User: How can a nanobody grip a site where exposed hydrophobic side chains lie among charged ones, so that covering the first risks burying the second without partners? The target is a bacterial thymidylate synthase.

Target sequence: MIELTTKIVQTPEILAASVDDETMAMDLESNNYYGMGRVGSHIWELLEQPLTIVELCSTLQKKFEVDSETCQRDVLPFVQQLVDEKLVRIVKA

Starting nanobody: EVQLVESGGGLVQPGGSLTLSCAASGSISASEEMAWYRQAPGKKRELVAGIIEGGMKEYADSVKGRFTISRDNAKNSVYLQMNSLRAEDTAVYYCAVESLLSRNVDHWGQGTLVTVSS

Structure prediction before any mutation:
Amino acid sequence: MIELTTKIVQTPEILAASVDDETMAMDLESNNYYGMGRVGSHIWELLEQPLTIVELCSTLQKKFEVDSETCQRDVLPFVQQLVDEKLVRIVKA
Amino acid sequence: EVQLVESGGGLVQPGGSLTLSCAASGSISASEEMAWYRQAPGKKRELVAGIIEGGMKEYADSVKGRFTISRDNAKNSVYLQMNSLRAEDTAVYYCAVESLLSRNVDHWGQGTLVTVSS
């Protein structure tokens, strides 16, 4: 669905709180709660600023042992899930 | 439902090596991490290493350069190669599956004991 060059950013209306490298998020519109573990939480926090998957992975490579192609392949399903759940939104060009 | 079975623990001398294995039954999605944690007596459980389906890996600072995590997706298994073992590596090691985004549930194995002693 999303491409590697699509910019995504946290949806502003999501309420989130972090404890011990984990994040709990609530979508007020749907009343859904979401949990994000260590990796998901880190990615979520980076998306406070608009980033593409390529840019996101460049930053993740500082913490994770991974090449760019693998990072993009491993991260894309999670980011797509965040978009599908409207926890992040696509920034139009 | 996922079931996790660890193996490979045992007694080893300082400087020695062990390989831990974790076999998962059931489905593990691409947006899940398989990880090794450990818990020493009187301490909190801590992350050792984690790996995502395609090979993206992370390590605790205390084990970088000594431990290597790997994954065999065909066998639905994850491995932890532990080299240059030290007394402080003594712990029960747990395999876990953790969702990157979840409304619930992590899955844990029962643990395998690693003892590093002279």

Model: It has to match both shape and charge. All structures and outcomes here are computed predictions, untested by experiment.

Initially, binder Glu33, Glu58 and Glu98 form salt bridges with target Arg38. The CDR2 backbone hydrogen-bonds to target Asp74, while binder Met56 and Leu101 cover separate hydrophobic patches. Numbering runs sequentially along each chain, without an antibody scheme.

User: What does the candidate E32N/L101I do?

Model: It scores level with the start, which remains the running best. Binder position 32 has no steady contact either way. In CDR3, Ile101 keeps target Tyr34, Met36, Phe78 and Gln81 but no longer reaches Leu82 and Leu87, suggesting that those two contacts are dispensable.

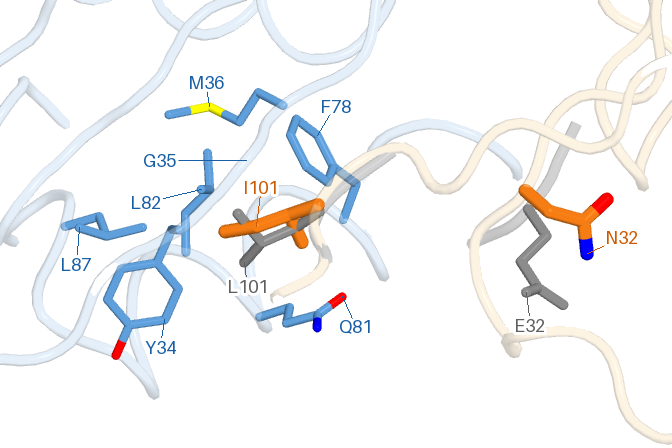
E32N/L101I is shown with target Tyr34, Met36 and Phe78, with old side chains gray, new ones orange and target residues blue. Dashes in these pictures mark polar contacts in a single prediction; the description keeps to bonds found in a majority of the models.

User: And G54N, in CDR2?

Model: Predicted affinity increases, and this becomes the running best. Binder Asn54 keeps the backbone hydrogen bond to target Asp74, adds another through its side chain, and rests against target Arg73 and Asp74. Glycine has no side chain to offer, which may explain the gain.

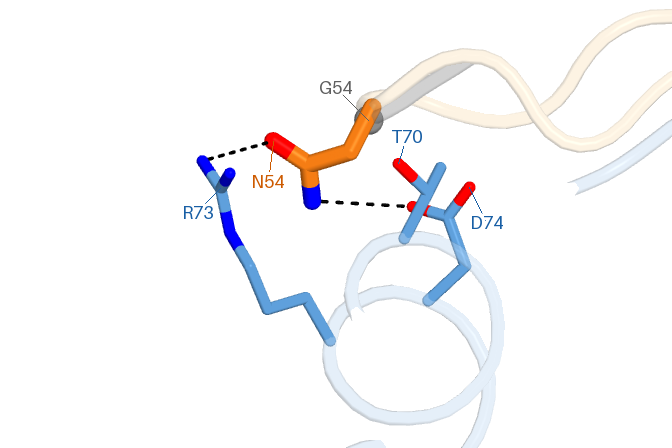
G54N is shown with target Thr70, Arg73 and Asp74.

User: What about S31L/N54A/S102G?

Model: The modelled interface improves, and all three swaps carry forward. In CDR1, Leu31 trades serine's hydrogen bond to target Gln81 for hydrophobic contact with target Pro77 and Phe78. Binder Ala54 loses the side-chain bond to target Asp74 but keeps the backbone one, and binder Gly102 preserves backbone pairing with target Gly35. The new packing plausibly helps, though no swap is isolated.

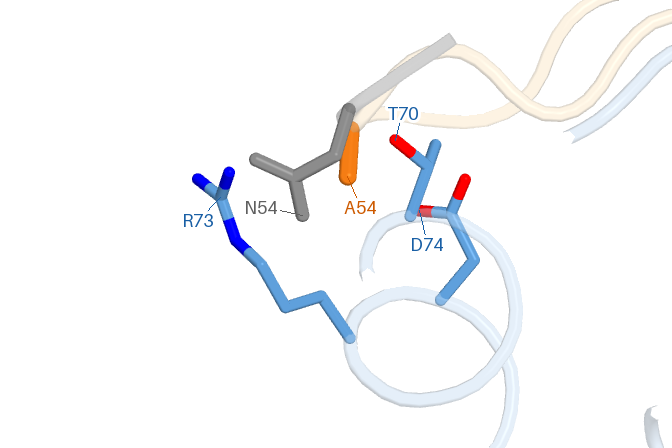
N54A is shown with target Thr70, Arg73 and Asp74.

User: How does E53K/A54R/L101W fare?

Model: It scores far below the running best. Binder positions 53 and 54 lose their backbone bonds to target Asp74, and the pose shifts, taking binder Leu31 off target Pro77 and Phe78. The bulky Trp101 in CDR3 adds contact with target Glu85 and a hydrogen bond to target Gln81, apparently too little to compensate.

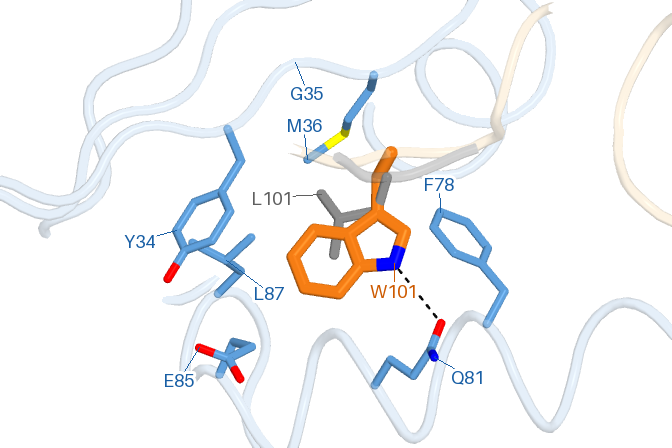
L101W is shown with target Tyr34, Phe78, Gln81 and Glu85.

User: And E33Y/I52Y/G55Y?

Model: Predicted affinity decreases sharply. Binder Tyr33 replaces a salt bridge to target Arg38 with a hydrogen bond. In CDR2, Tyr52 bonds to the backbone of target Asp74, but positions 53 and 55 lose their backbone bonds to that residue. Three large rings may be more than this region accommodates.

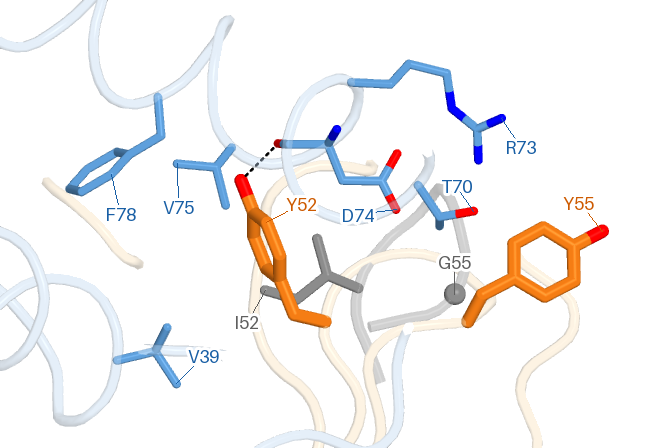
I52Y/G55Y is shown with target Val39, Thr70 and Asp74.

User: What happens with A30D/L100I?

Model: It is inferior by the score. Binder Asp30 lies against target Pro77, which alanine only grazes, and binder Ile100 keeps target Phe78 while adding Val39. These contacts do not explain the decline.

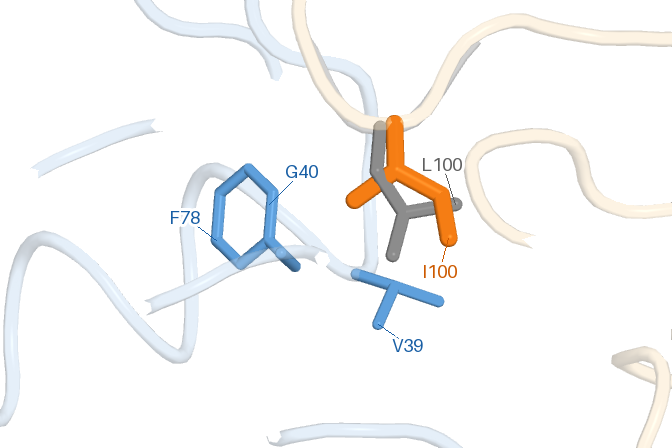
L100I is shown with target Val39, Gly40 and Phe78.

User: And with A54Y/E58Y/R103M?

Model: The modelled interface deteriorates greatly. Binder Tyr58 still touches target Arg38 but cannot form glutamate's salt bridge. Binder Tyr54 keeps its backbone bond, while Met103 in CDR3 exchanges a hydrogen bond to the backbone of target Tyr33 for contact with target Met24 and Tyr34. The lost charge pair is a plausible cause, though not a separable one.

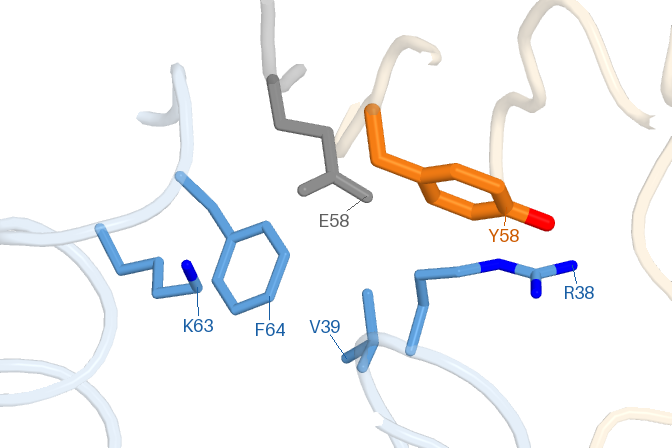
E58Y is shown with target Arg38, Val39 and Phe64.

User: What does E53F do alone?

Model: It is predicted to be very harmful. Binder Phe53 leans on target Asp74, but the backbone hydrogen bond made by Glu53 disappears. A nonpolar ring is probably poor compensation beside a carboxylate.

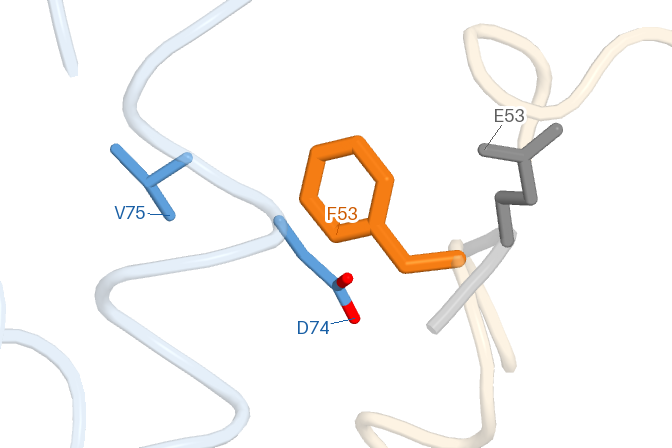
E53F is shown with target Asp74 and Val75.

User: And its neighbor, I52N?

Model: This candidate scores far below the running best. Binder Ile52 sits against target Asp74, whereas with asparagine the nanobody cannot be placed reliably, so its contacts are unknown. CDR2 may need a hydrophobic side chain here to seat itself.

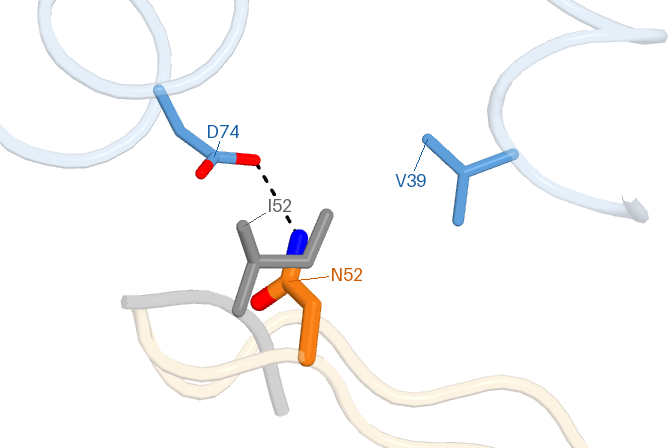
I52N is shown with target Val39 and Asp74.

User: How about I52L/L100T?

Model: The pair is predicted to be harmless, but brings no gain and is not kept. Binder Leu52 still meets target Asp74, and the smaller, more polar Thr100 in CDR3 still meets target Phe78.

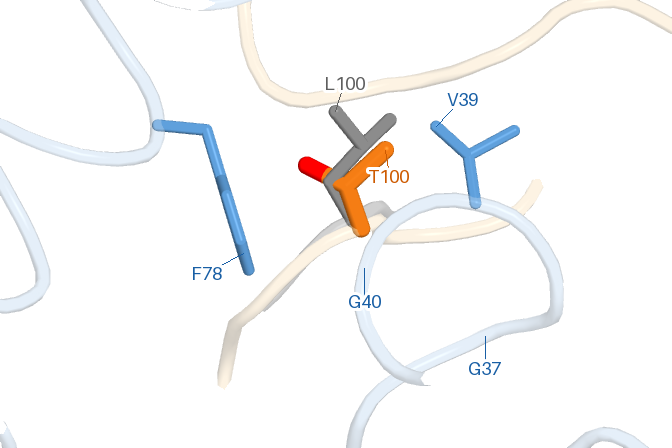
L100T is shown with target Val39, Gly40 and Phe78.

User: What about A30R, in CDR1?

Model: Predicted affinity is essentially unchanged, so alanine stays. Binder Arg30 makes fuller contact with target Pro77, but its charge finds no partner.

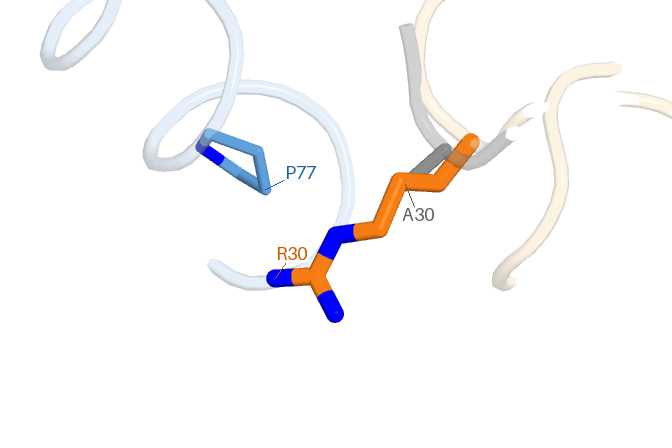
A30R is shown with target Pro77.

User: How does A54T/E98H compare?

Model: It is far inferior by the score. Binder Thr54 has no stable contact, and positions 53 to 55 all lose their backbone bonds to target Asp74. Binder His98 hydrogen-bonds to target Glu22 but forfeits the salt bridge with target Arg38. Either loss could be responsible.

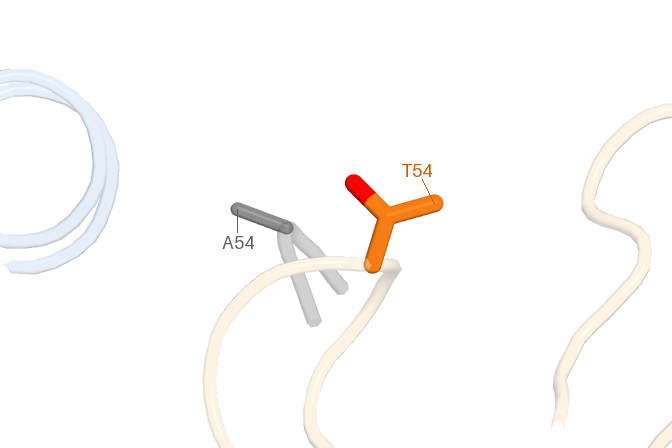
A54T is shown with the old binder laid onto the new pose and no target residue near enough to draw.

User: And E98W by itself?

Model: Predicted affinity decreases steeply. Binder Trp98 lies against target Glu22 and Gly37, the salt bridge to target Arg38 is gone, and binder Leu31 and Leu101 both leave target Phe78. Glutamate seems to suit this position despite the like charge of target Glu22 nearby.

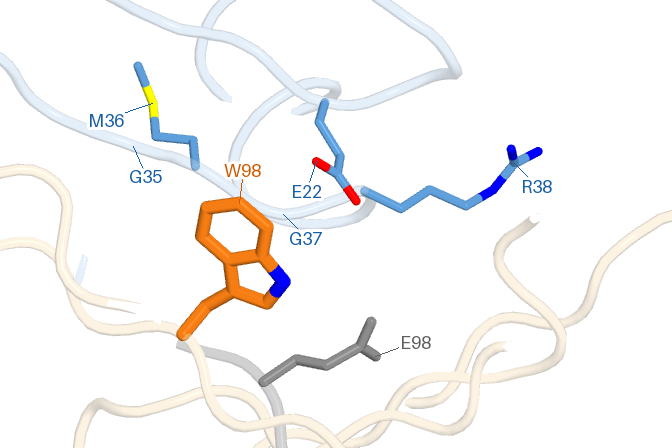
E98W is shown with target Glu22, Gly37 and Arg38.

User: What about I52L by itself?

Model: It scores above the running best and replaces it. Both isomers touch target Asp74, so the contacts leave the gain unexplained. The even result for I52L/L100T now suggests that binder Thr100 cancels this benefit.

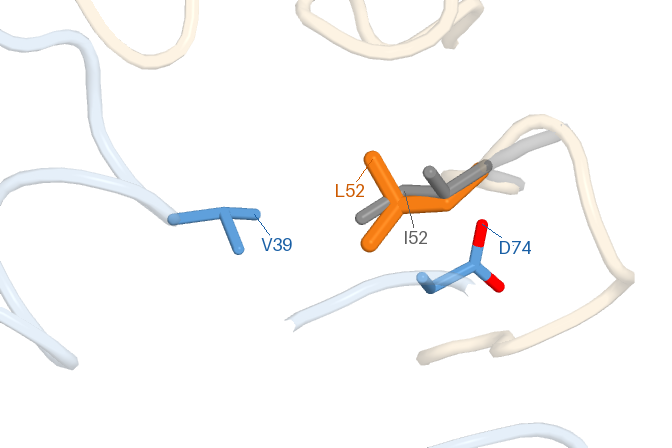
I52L is shown with target Val39 and Asp74.

User: What does M56K do?

Model: It is predicted to be severely harmful, and no trustworthy placement emerges. Binder Met56 nestles among target Phe64, Val66 and Cys71 while its backbone bonds to target Asp74. Burying lysine's charge in that largely nonpolar pocket is probably costly.

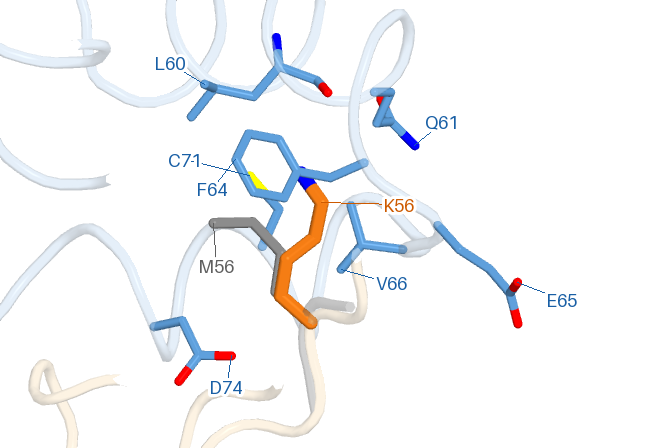
M56K is laid onto the earlier design's pose, with target Phe64, Val66, Cys71 and Asp74.

User: And E58L/L101V?

Model: The modelled interface deteriorates badly. Binder Leu58 touches target Arg38 without pairing its charge, and the salt bridges from binder Glu33 and Glu98 vanish too. The shorter Val101 in CDR3 loses target Leu87. Since isoleucine also loses that contact without evident cost, the broken charge network is the likelier cause.

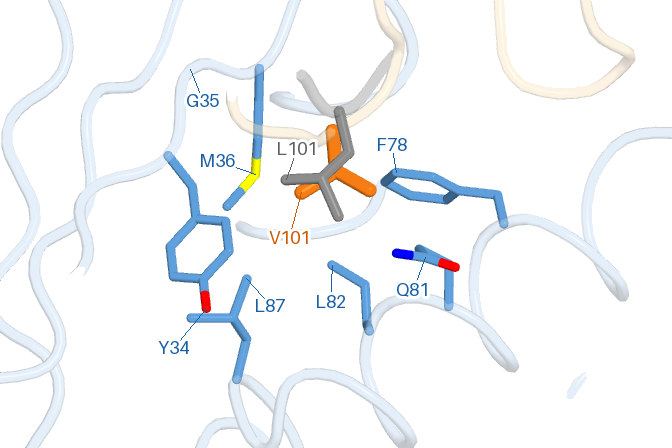
L101V is shown with target Tyr34, Met36, Phe78 and Leu87.

User: How does L101I/D106R fare?

Model: It is superior by the score and becomes the running best. Binder Ile101 again gives up target Leu82 and Leu87 while holding the rest of the patch. In CDR3, Arg106 forms a salt bridge with target Glu22, where aspartate places a like charge, and Val105 gains contact with target Gly35. Turning repulsion into attraction probably helps, although D106R is never tried alone.

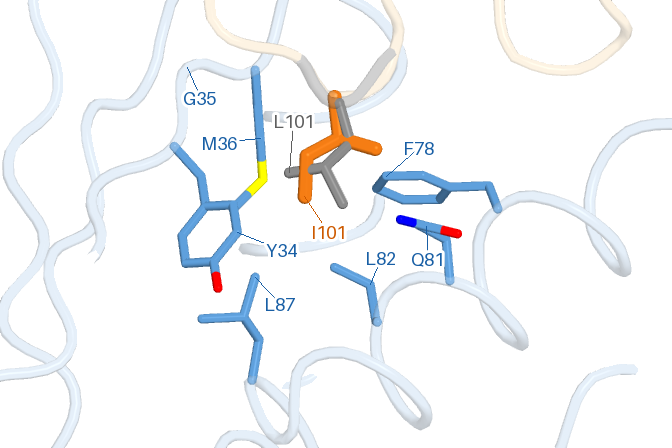
L101I is shown with target Tyr34, Met36, Phe78 and Gln81.

User: Which design ranks highest overall?

Model: That one, which scores far above the start and differs from it by S31L/I52L/G54A/L101I/S102G/D106R.

Its sequence: EVQLVESGGGLVQPGGSLTLSCAASGSISALEEMAWYRQAPGKKRELVAGILEAGMKEYADSVKGRFTISRDNAKNSVYLQMNSLRAEDTAVYYCAVESLIGRNVRHWGQGTLVTVSS

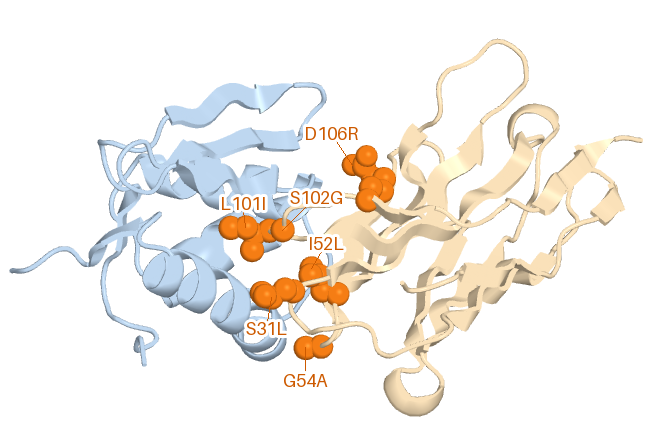
The final complex is shown with the target pale blue, the binder pale orange and side chains that differ from the start as orange spheres.

User: So what does this target want from a binder?

Model: The predictions favor glutamates at binder positions 33, 58 and 98 around target Arg38, and probably a positive residue at 106 facing target Glu22. They favor a CDR2 whose backbone at 53 to 56 hydrogen-bonds to target Asp74, with leucine at 52 and methionine at 56 for packing. On the hydrophobic surface around target Phe78, they favor leucines at binder positions 31 and 100, and leucine or isoleucine at 101.

The clearest binder changes to avoid are asparagine at 52, phenylalanine at 53, lysine at 56 and tryptophan at 98. More broadly, every candidate that gives up a salt bridge to target Arg38 or a backbone bond to target Asp74 scores far lower, whatever packing it adds.